Exploring substitutions in a nanobody against a bacterial rubrerythrin domain

The target is a bacterial rubrerythrin diiron-binding domain-containing protein.

Target sequence: MSHQRNEPLDWNTMSIEDVLLLAIEDEEQARDYYRHAAGLTGNAHTRATLLRLSEMEQGHADQLRAELQELQMQKELETGIAD

Starting nanobody, numbered sequentially along the chain: QVQLVESGGGLVQPGGSLRLSCAASGSISGLSYMGWYRQAPGKQRELVAHISRFGRTNYADSVKGRFTISRDNAKNTVYLQMNSLKPEDTAVYYCNEGSGADYTFGEPRPSEYDSWGQGTQVTVSS

Co-folded model of the target and the binder:
Amino acid sequence: MSHQRNEPLDWNTMSIEDVLLLAIEDEEQARDYYRHAAGLTGNAHTRATLLRLSEMEQGHADQLRAELQELQMQKELETGIAD
Amino acid sequence: QVQLVESGGGLVQPGGSLRLSCAASGSISGLSYMGWYRQAPGKQRELVAHISRFGRTNYADSVKGRFTISRDNAKNTVYLQMNSLKPEDTAVYYCNEGSGADYTFGEPRPSEYDSWGQGTQVTVSS
């Protein structure tokens, strides 16, 4: 039930991949948060708005996953060339 | 393929403490949650606690304040410190690794793609 982190993030040690992974985590948590809240309201306008927000966050997560995939693919090509 | 090895289970008196460990090896997703589920005889497997790679935690209400999950990313190991143990905590505890992406309040839903340890018995004798 708690969404708190045990320790603060250490930004000094985070790679760009770590930043993308963290961003995806936060977007998907927000998506689920809005989806859950939409299931609890009896107000149709409020529910529609929450579902729209949930879909927006899903779209952000999808974009970030695609960016991560491109980054990982670029790194694999560079590693294969170096070998 | 992630392989999970649990340790630290055992027999303990009520009010006692145990620390479970789960070491992960193999290809670990960067988006993975790791944690613990438990199953008592005749009951459904239930979430105890899980933690993301970035330290986001979730606990079952029944264990909040008594159990603490932590993660050592350098060792790919997750720990569950269990204090103030009660007979109701008696169960097989399974280490789990999965996405946790379809998060709901209180209970992330495991998927068929999750990895599981073989379980470690915790017995709190009355």
């Amino acid at each position: 039930m708690s969404h708190q982190r045990n320790e603060p993030l250490d930004w000094n040690t985070m790679s760009i991949e770590d930043v993308l992974l963290l961003a995806i985590e936060d977007e998907e948590q927000a998506r689920d948060y809005y989806r859950h809240a939409a299931g609890l309201t009896g107000n149709a306008h409020t529910r529609a708005t929450l579902l729209r927000l949930s879909e927006m966050e899903q779209g952000h997560a999808d974009q970030l996953r695609a960016e991560l995939q491109e980054l990982q693919m670029q790194k694999e090509l560079e590693t294969g060339i170096a070998d | 393929q992630v392989q999970l090895v649990e340790s630290g289970g055992g027999l303990v008196q009520p009010g006692g403490s145990l620390r479970l460990s789960c070491a992960a090896s193999g290809s670990i997703s960067g988006l993975s949650y790791m944690g613990w589920y438990r199953q008592a005889p005749g009951k459904q497997r239930e979430l105890v606690a899980h933690i993301s790679r970035f330290g986001r935690t979730n606990y079952a209400d029944s264990v909040k304040g008594r159990f603490t999950i932590s993660r050592d990313n350098a060792k790919n190991t997750v720990y569950l410190q269990m204090n103030s143990l009660k007979p109701e905590d008696t169960a097989v505890y399974y280490c789990n690794e999965g996405s946790g992406a379809d998060y709901t309040f209180g209970e992330p839903r495991p998927s068929e793609y999750d990895s599981w340890g073989q379980g470690t018995q915790v017995t709190v004798s009355s």

The structures and binding effects described here all come from computation, not from measurement.

What does G106F do? The binder's Gly106, in CDR3, has no stable contact with the target. Result: The substitution is predicted to be neutral, so the parent sequence stays. Phe106 lies against target His3, Asp32, Tyr33 and His36, but neighboring Phe105 loses its hold on target Tyr33, so the rings may simply trade contacts.

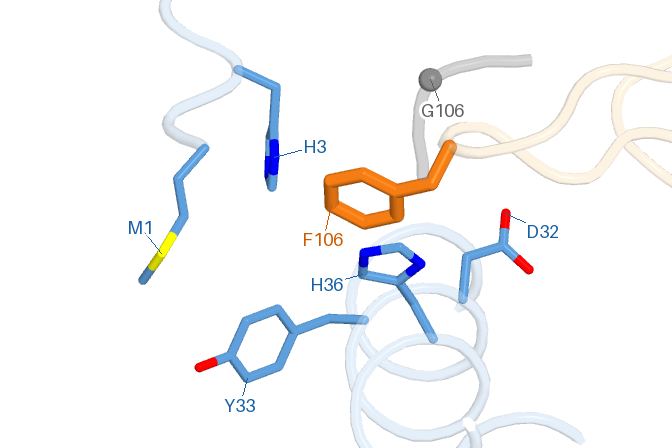
G106F near target His3, Asp32, Tyr33 and His36, with the old binder overlaid on the new pose (old side chain gray, new orange, target blue). Here and below, any dashes link polar atoms that lie close in one sampled model; the text follows the consensus of the predictions, so the two can differ.

How does G55N fare? Gly55, in CDR2, makes a backbone-to-backbone hydrogen bond with target Asn6. Result: This mutant is predicted to be deleterious and is dropped. It has no reliable docked position; perhaps the loop favors a shape that glycine adopts easily.

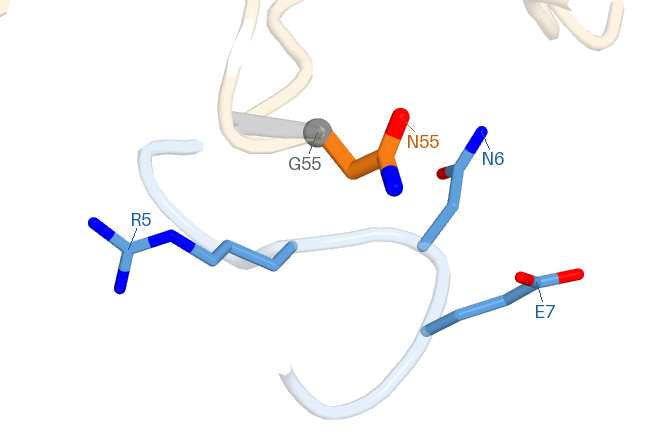
G55N overlaid on the earlier pose, beside target Arg5, Asn6 and Glu7.

What about R56Y, T104N and G106Y together? Arg56 forms salt bridges with target Glu25 and Asp26 and touches Gln29, His3 and the like-charged Arg5. Thr104 and Gly106 have no lasting contacts. Result: The trio is predicted to be beneficial and becomes the parent sequence. Tyr56 fills the same site and hydrogen-bonds to target Asp26, plausibly relieving repulsion from Arg5. Asn104 meets target Asp32, while Tyr106 covers His3, Asp32, Tyr33 and His36 and bonds to Gln29. No one substitution can take the credit.

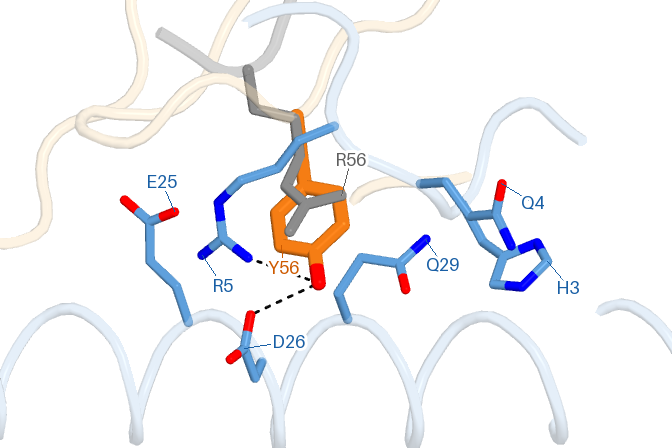
R56Y among target His3, Gln4, Arg5, Glu25, Asp26 and Gln29.

Does G100S matter? Gly100, in CDR3, makes no consistent target contact. Result: Serine is predicted to be helpful and joins the parent sequence. It hydrogen-bonds to target Glu28 and Arg65, probably because a small hydroxyl can both donate to an acid and accept from a base.

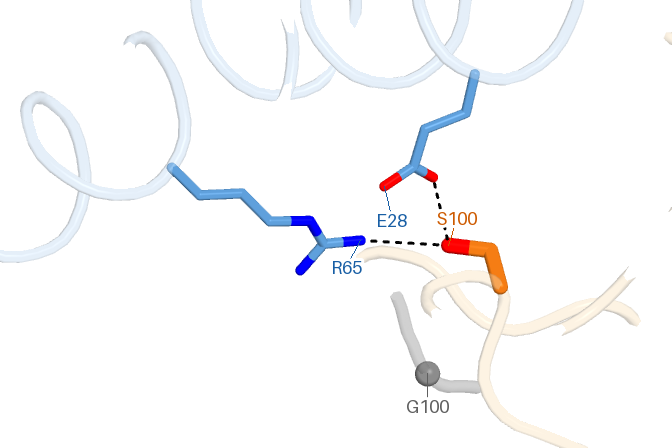
G100S with target Glu28 and Arg65.

What happens with Y56H, N104Q and F105Y? Tyr56 sits between the target's N-terminal loop and the helix bearing Glu25. Asn104 touches target Asp32, and Phe105 touches Gln29 and bonds through its backbone to Asp32. Result: Although conservative, the set is predicted to be very harmful and is discarded. No trustworthy complex emerges, so contacts cannot identify the cause.

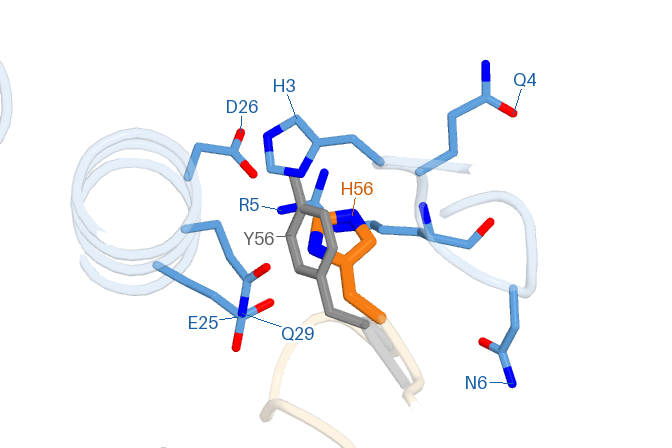
Y56H overlaid on the earlier pose, near target His3, Arg5, Glu25 and Asp26.

How do G30S, Y56E and N104I compare? Gly30, in CDR1, grazes target Leu21, Tyr56 bonds to Asp26, and Asn104 rests against Asp32. Result: Together they are predicted to be strongly deleterious, and the parent sequence stands. The binding mode is uncertain, though Glu56 might be repelled by target Glu25 and Asp26.

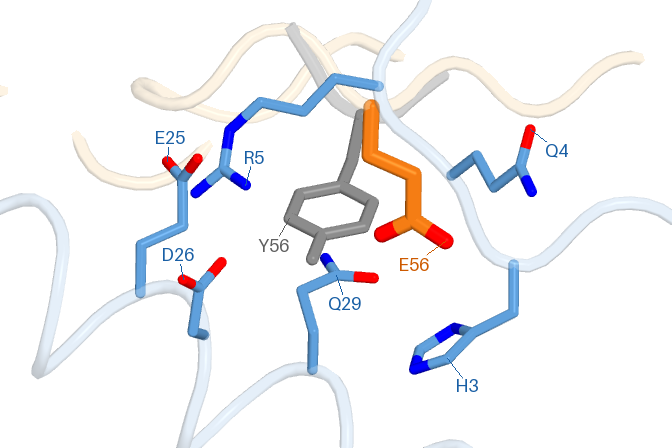
Y56E overlaid on the earlier pose, near target Arg5, Glu25 and Asp26.

And L31V, Y56R and Y106L? Leu31 contacts target Leu21 and Ile24, Tyr56 lies between Arg5 and Glu25, and Tyr106 bonds to His3 and Gln29. Result: The mutant is predicted to be very harmful and is set aside. Its placement is unreliable. The starting design accommodated Arg56, so the other substitutions, or the combination, may be responsible.

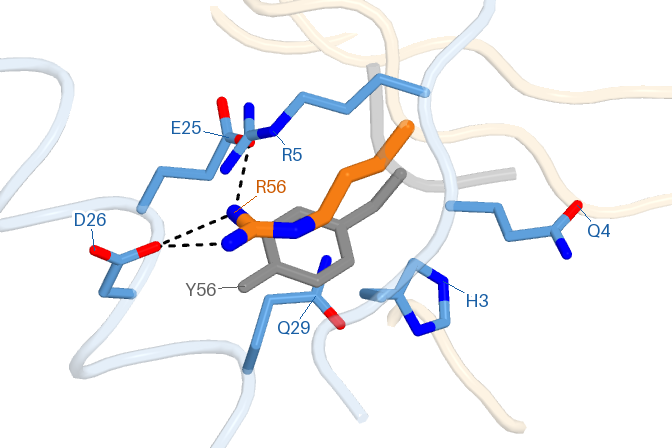
Y56R with target His3, Arg5, Glu25, Asp26 and Gln29.

What comes of G55Y, Y56H and F105W? Gly55 pairs with the target's Asn6 backbone, Tyr56 bonds to Asp26, and Phe105 leans on Gln29. Result: This combination is predicted to be deleterious and is not kept. Tyr55 retains the backbone bond and reaches target Glu7 and Leu9, while Trp105 adds contact with Asp32. However, His56 lets go of target Glu25 and Asp26, and binder Arg53 and Phe54 lose backbone bonds to Glu25, suggesting a looser grip on the helix.

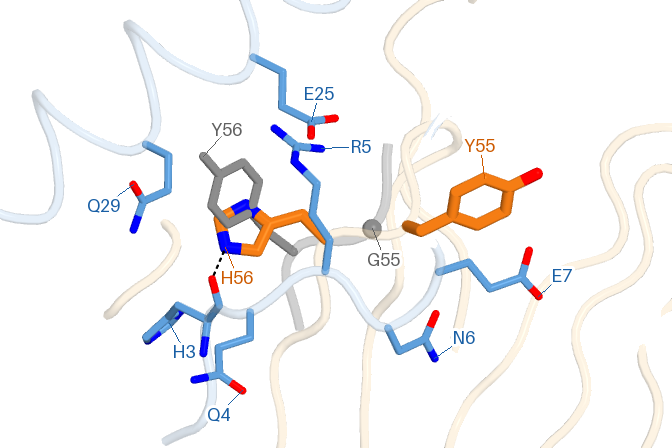
Y56H and G55Y near target His3, Asn6, Glu7 and Glu25.

What is the effect of I51Y, S52Y and E107Y? Ile51 brushes target Asn6, Ser52 hydrogen-bonds to Glu25, and Glu107 bonds to His36. Result: The three tyrosines are predicted to be highly deleterious and are rejected. The model cannot place this binder convincingly; a ring may be too bulky for Ser52's spot.

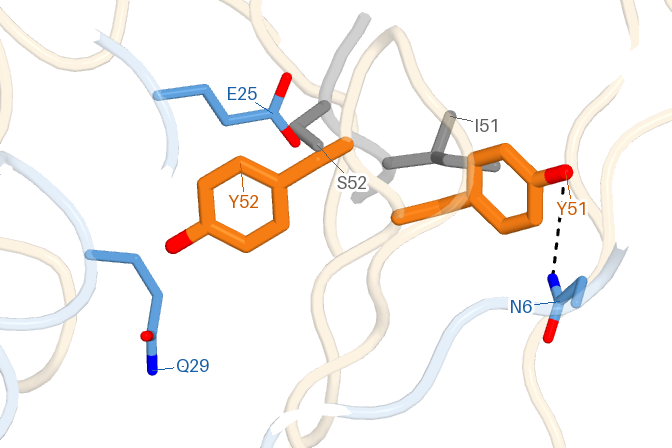
S52Y and I51Y with target Asn6, Glu25 and Gln29.

How about S52D, Y56N and Y103L? Ser52 and Tyr56 both contact target Glu25, and the Tyr103 backbone bonds to Arg31. Result: The set is predicted to be very harmful, leaving the parent sequence unchanged. No dependable pose is found. One possible cause is that Asp52 puts a negative charge beside target Glu25.

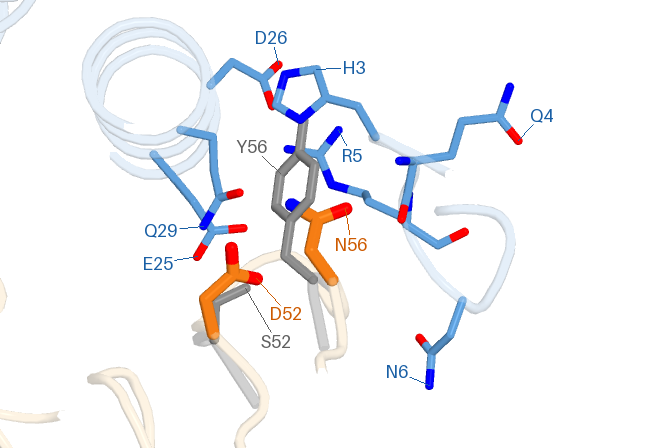
Y56N and S52D overlaid on the earlier pose, near target Glu25, Asp26 and Gln29.

What do G30Y, R53N and Y56I change? Gly30 skims target Leu21, Arg53 forms a salt bridge with Asp18 and a backbone bond to Glu25, and Tyr56 bonds to Asp26. Result: This mutant is predicted to be harmful and is dropped. Tyr30 settles against target Leu21, but Asn53 loses both of arginine's interactions and Ile56 cannot bond to Asp26. The polar losses probably outweigh the added packing.

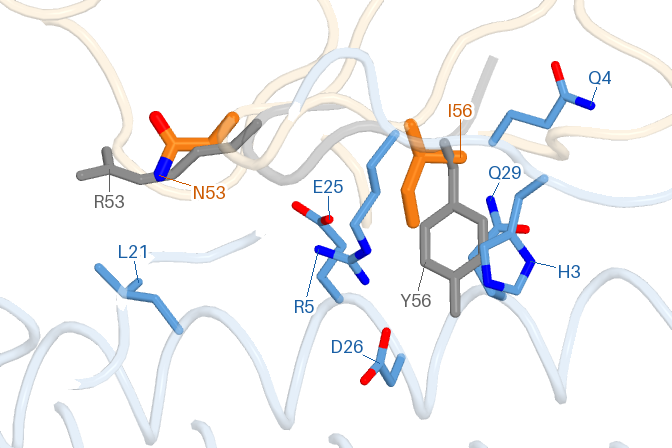
Y56I and R53N near target Arg5, Leu21, Glu25 and Asp26.

Do G30A, L31F and T57I make a difference? Gly30 is at the edge of target Leu21, Leu31 touches Leu21 and Ile24, and Thr57 touches Asn6. Result: They are predicted to be harmless but no improvement, so the parent sequence stays. Ala30 meets target Leu21, Phe31 extends to Arg65, and Ile57 keeps the Asn6 contact. These positions seem to tolerate extra nonpolar bulk.

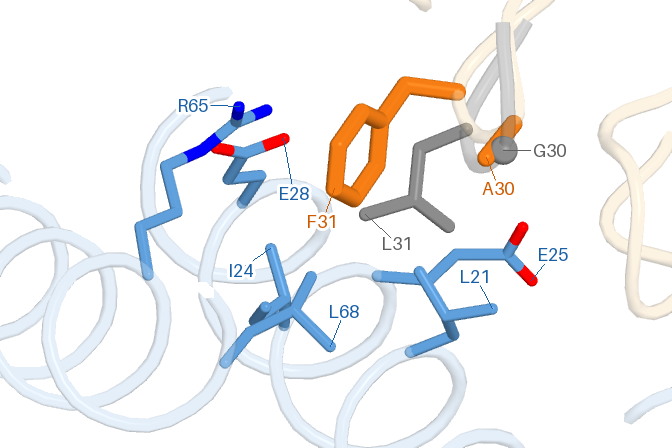
L31F and G30A near target Leu21, Ile24 and Arg65.

Where do G30M, L31T and F54W lead? Gly30 lies near target Leu21, Leu31 covers Leu21 and Ile24, and Phe54 nestles among Leu9, Leu21, Leu22 and Glu25. Result: The combination is predicted to be deleterious and is discarded. Met30 and Thr31 make only glancing contacts, and Trp54 exchanges target Leu9 and Leu21 for Met14 and Asp18. Binder Arg53 also loses its salt bridge. Poorer coverage of the hydrophobic patch is a likely reason.

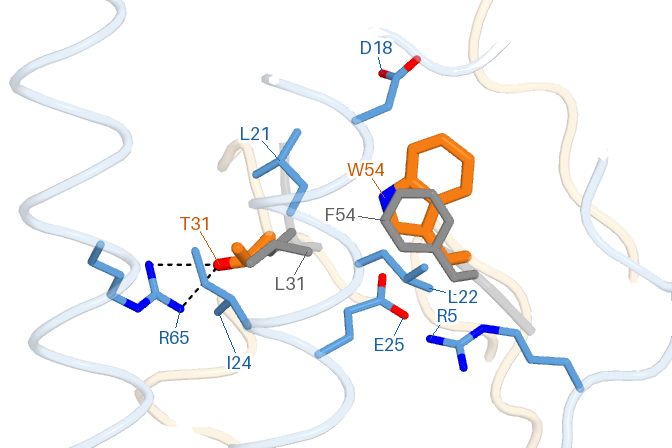
F54W and L31T near target Asp18, Leu21, Leu22 and Ile24.

What follows from G98A, A101R and F105W? Gly98 and Ala101 have no persistent contacts, while Phe105 touches target Gln29 and bonds through its backbone to Asp32. Result: This mutant is predicted to be strongly beneficial and becomes the parent sequence. Arg101 gains a salt bridge with target Asp62 and a backbone bond to Arg31, and Trp105 spans Gln29 and Asp32. Ala98 stays out of contact, and binder Arg53 trades its salt bridge for contact with target Leu21. CDR3's broader grip may explain the gain, though no substitution is isolated.

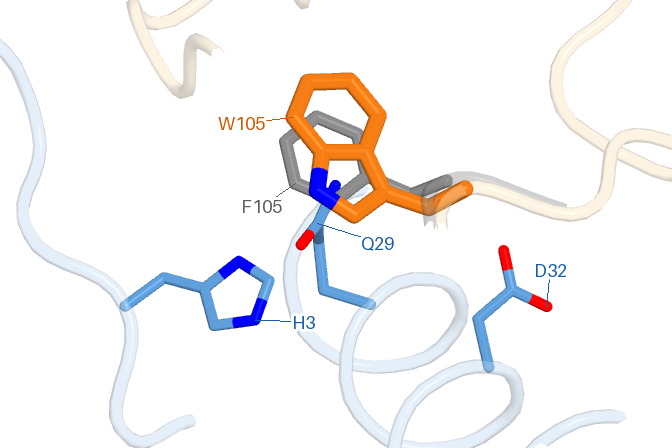
F105W with target His3, Gln29 and Asp32.

What does Y56S do alone? Tyr56 contacts target His3, Gln4, Arg5, Glu25 and Gln29, with hydrogen bonds to Arg5 and Asp26. Result: Serine is predicted to be very harmful and is rejected. It bonds only to target Glu25, the binder shifts, and binder Leu31, Ser52 and Arg53 lose contacts with that glutamate. The ring apparently braces the surrounding interface.

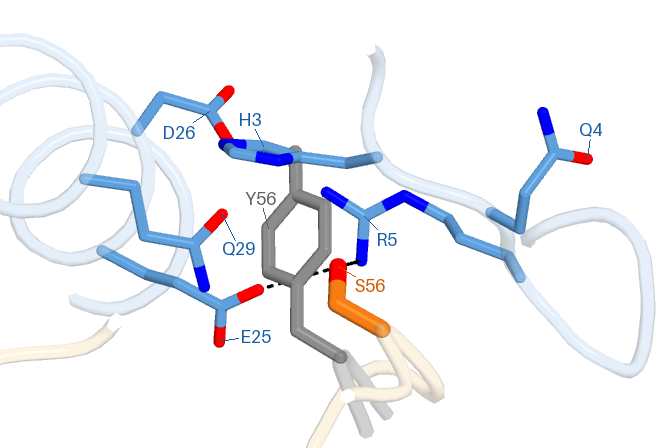
Y56S among target His3, Gln4, Arg5, Glu25, Asp26 and Gln29.

How do Y103F, N104D and Y106F fare? The Tyr103 backbone bonds to target Arg31, Asn104 lightly touches Asp32 and Arg35, and Tyr106 bonds to His3. Result: Together they are predicted to be strongly deleterious and are not kept. Phe103 retains the backbone bond. Asp104 gains a salt bridge with target Arg35 but sits near the like-charged Asp32, and Phe106 keeps its packing without the His3 bond. Repulsion and the missing hydroxyl may both contribute.

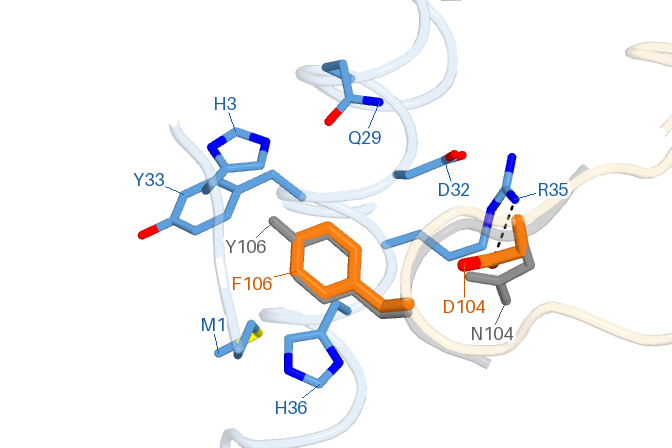
Y106F and N104D near target His3, Asp32, Arg35 and His36.

What about W105H? Trp105 lies across target Gln29 and Asp32, with a backbone bond to the latter. Result: Histidine is predicted to be harmful, so tryptophan stays. His105 keeps these contacts and even adds a bond to target Gln29, so they do not explain the loss. The smaller ring may bury less surface, and binder Arg101 now lies near positively charged target Arg65.

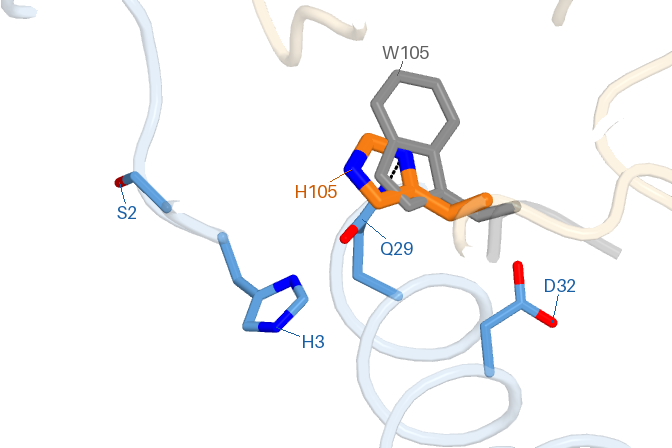
W105H with target Ser2, His3, Gln29 and Asp32.

How does S100K compare? Ser100 hydrogen-bonds to target Glu28 and Arg65, and through its backbone to Arg31. Result: Lysine is predicted to be deleterious and is dropped. It loses all these bonds and only grazes target Arg65, probably because it is too long and shares that residue's charge.

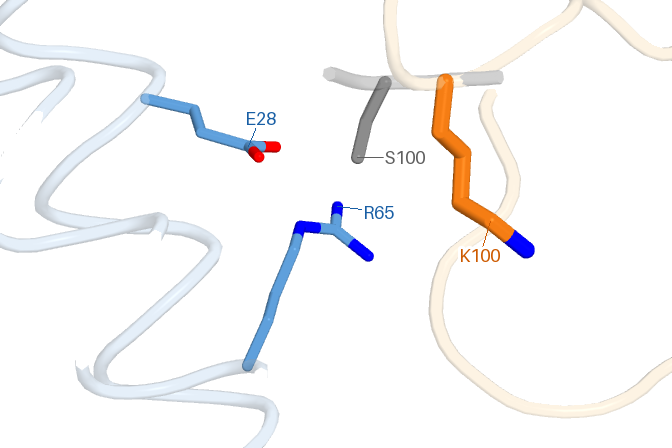
S100K with target Glu28 and Arg65.

The best design carries R56Y, G98A, G100S, A101R, T104N, F105W and G106Y. It has a confidently modelled interface and is predicted to bind far better than the start.

Final sequence: QVQLVESGGGLVQPGGSLRLSCAASGSISGLSYMGWYRQAPGKQRELVAHISRFGYTNYADSVKGRFTISRDNAKNTVYLQMNSLKPEDTAVYYCNEASSRDYNWYEPRPSEYDSWGQGTQVTVSS

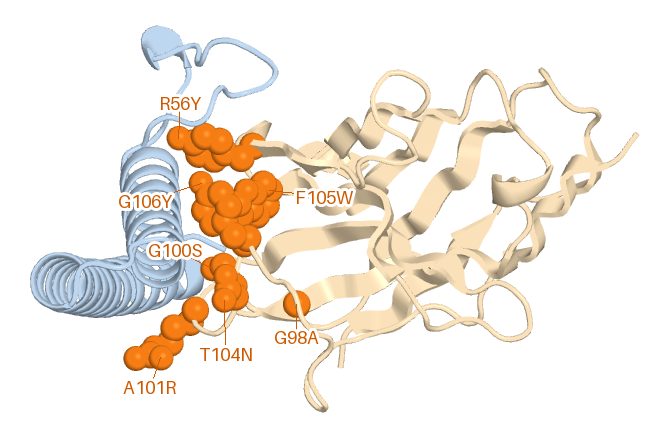
The final complex, with the target pale blue, the binder pale orange and the changed side chains as orange spheres.

Against this target, the predictions favor nonpolar side chains, binder Leu31 and Phe54, over the patch around target Leu21. In CDR2 they favor a small hydroxyl at 52 facing target Glu25, glycine at 55, and a tyrosine at 56 that links the target's N-terminal loop to its helix. In CDR3, single substitutions support Ser100 between target Glu28 and Arg65, and the large Trp105 ring over Gln29 and Asp32. Arg101 reaching target Asp62, an uncharged residue at 104 and Tyr106 beside target His3 are favored only as parts of combinations.

The predictions argue against asparagine at 55, shrinking 56 or 105, and lysine at 100. With less certainty, they also disfavor bulk at 52 and acidic side chains at 52, 56 or 104, all of which face acidic target residues.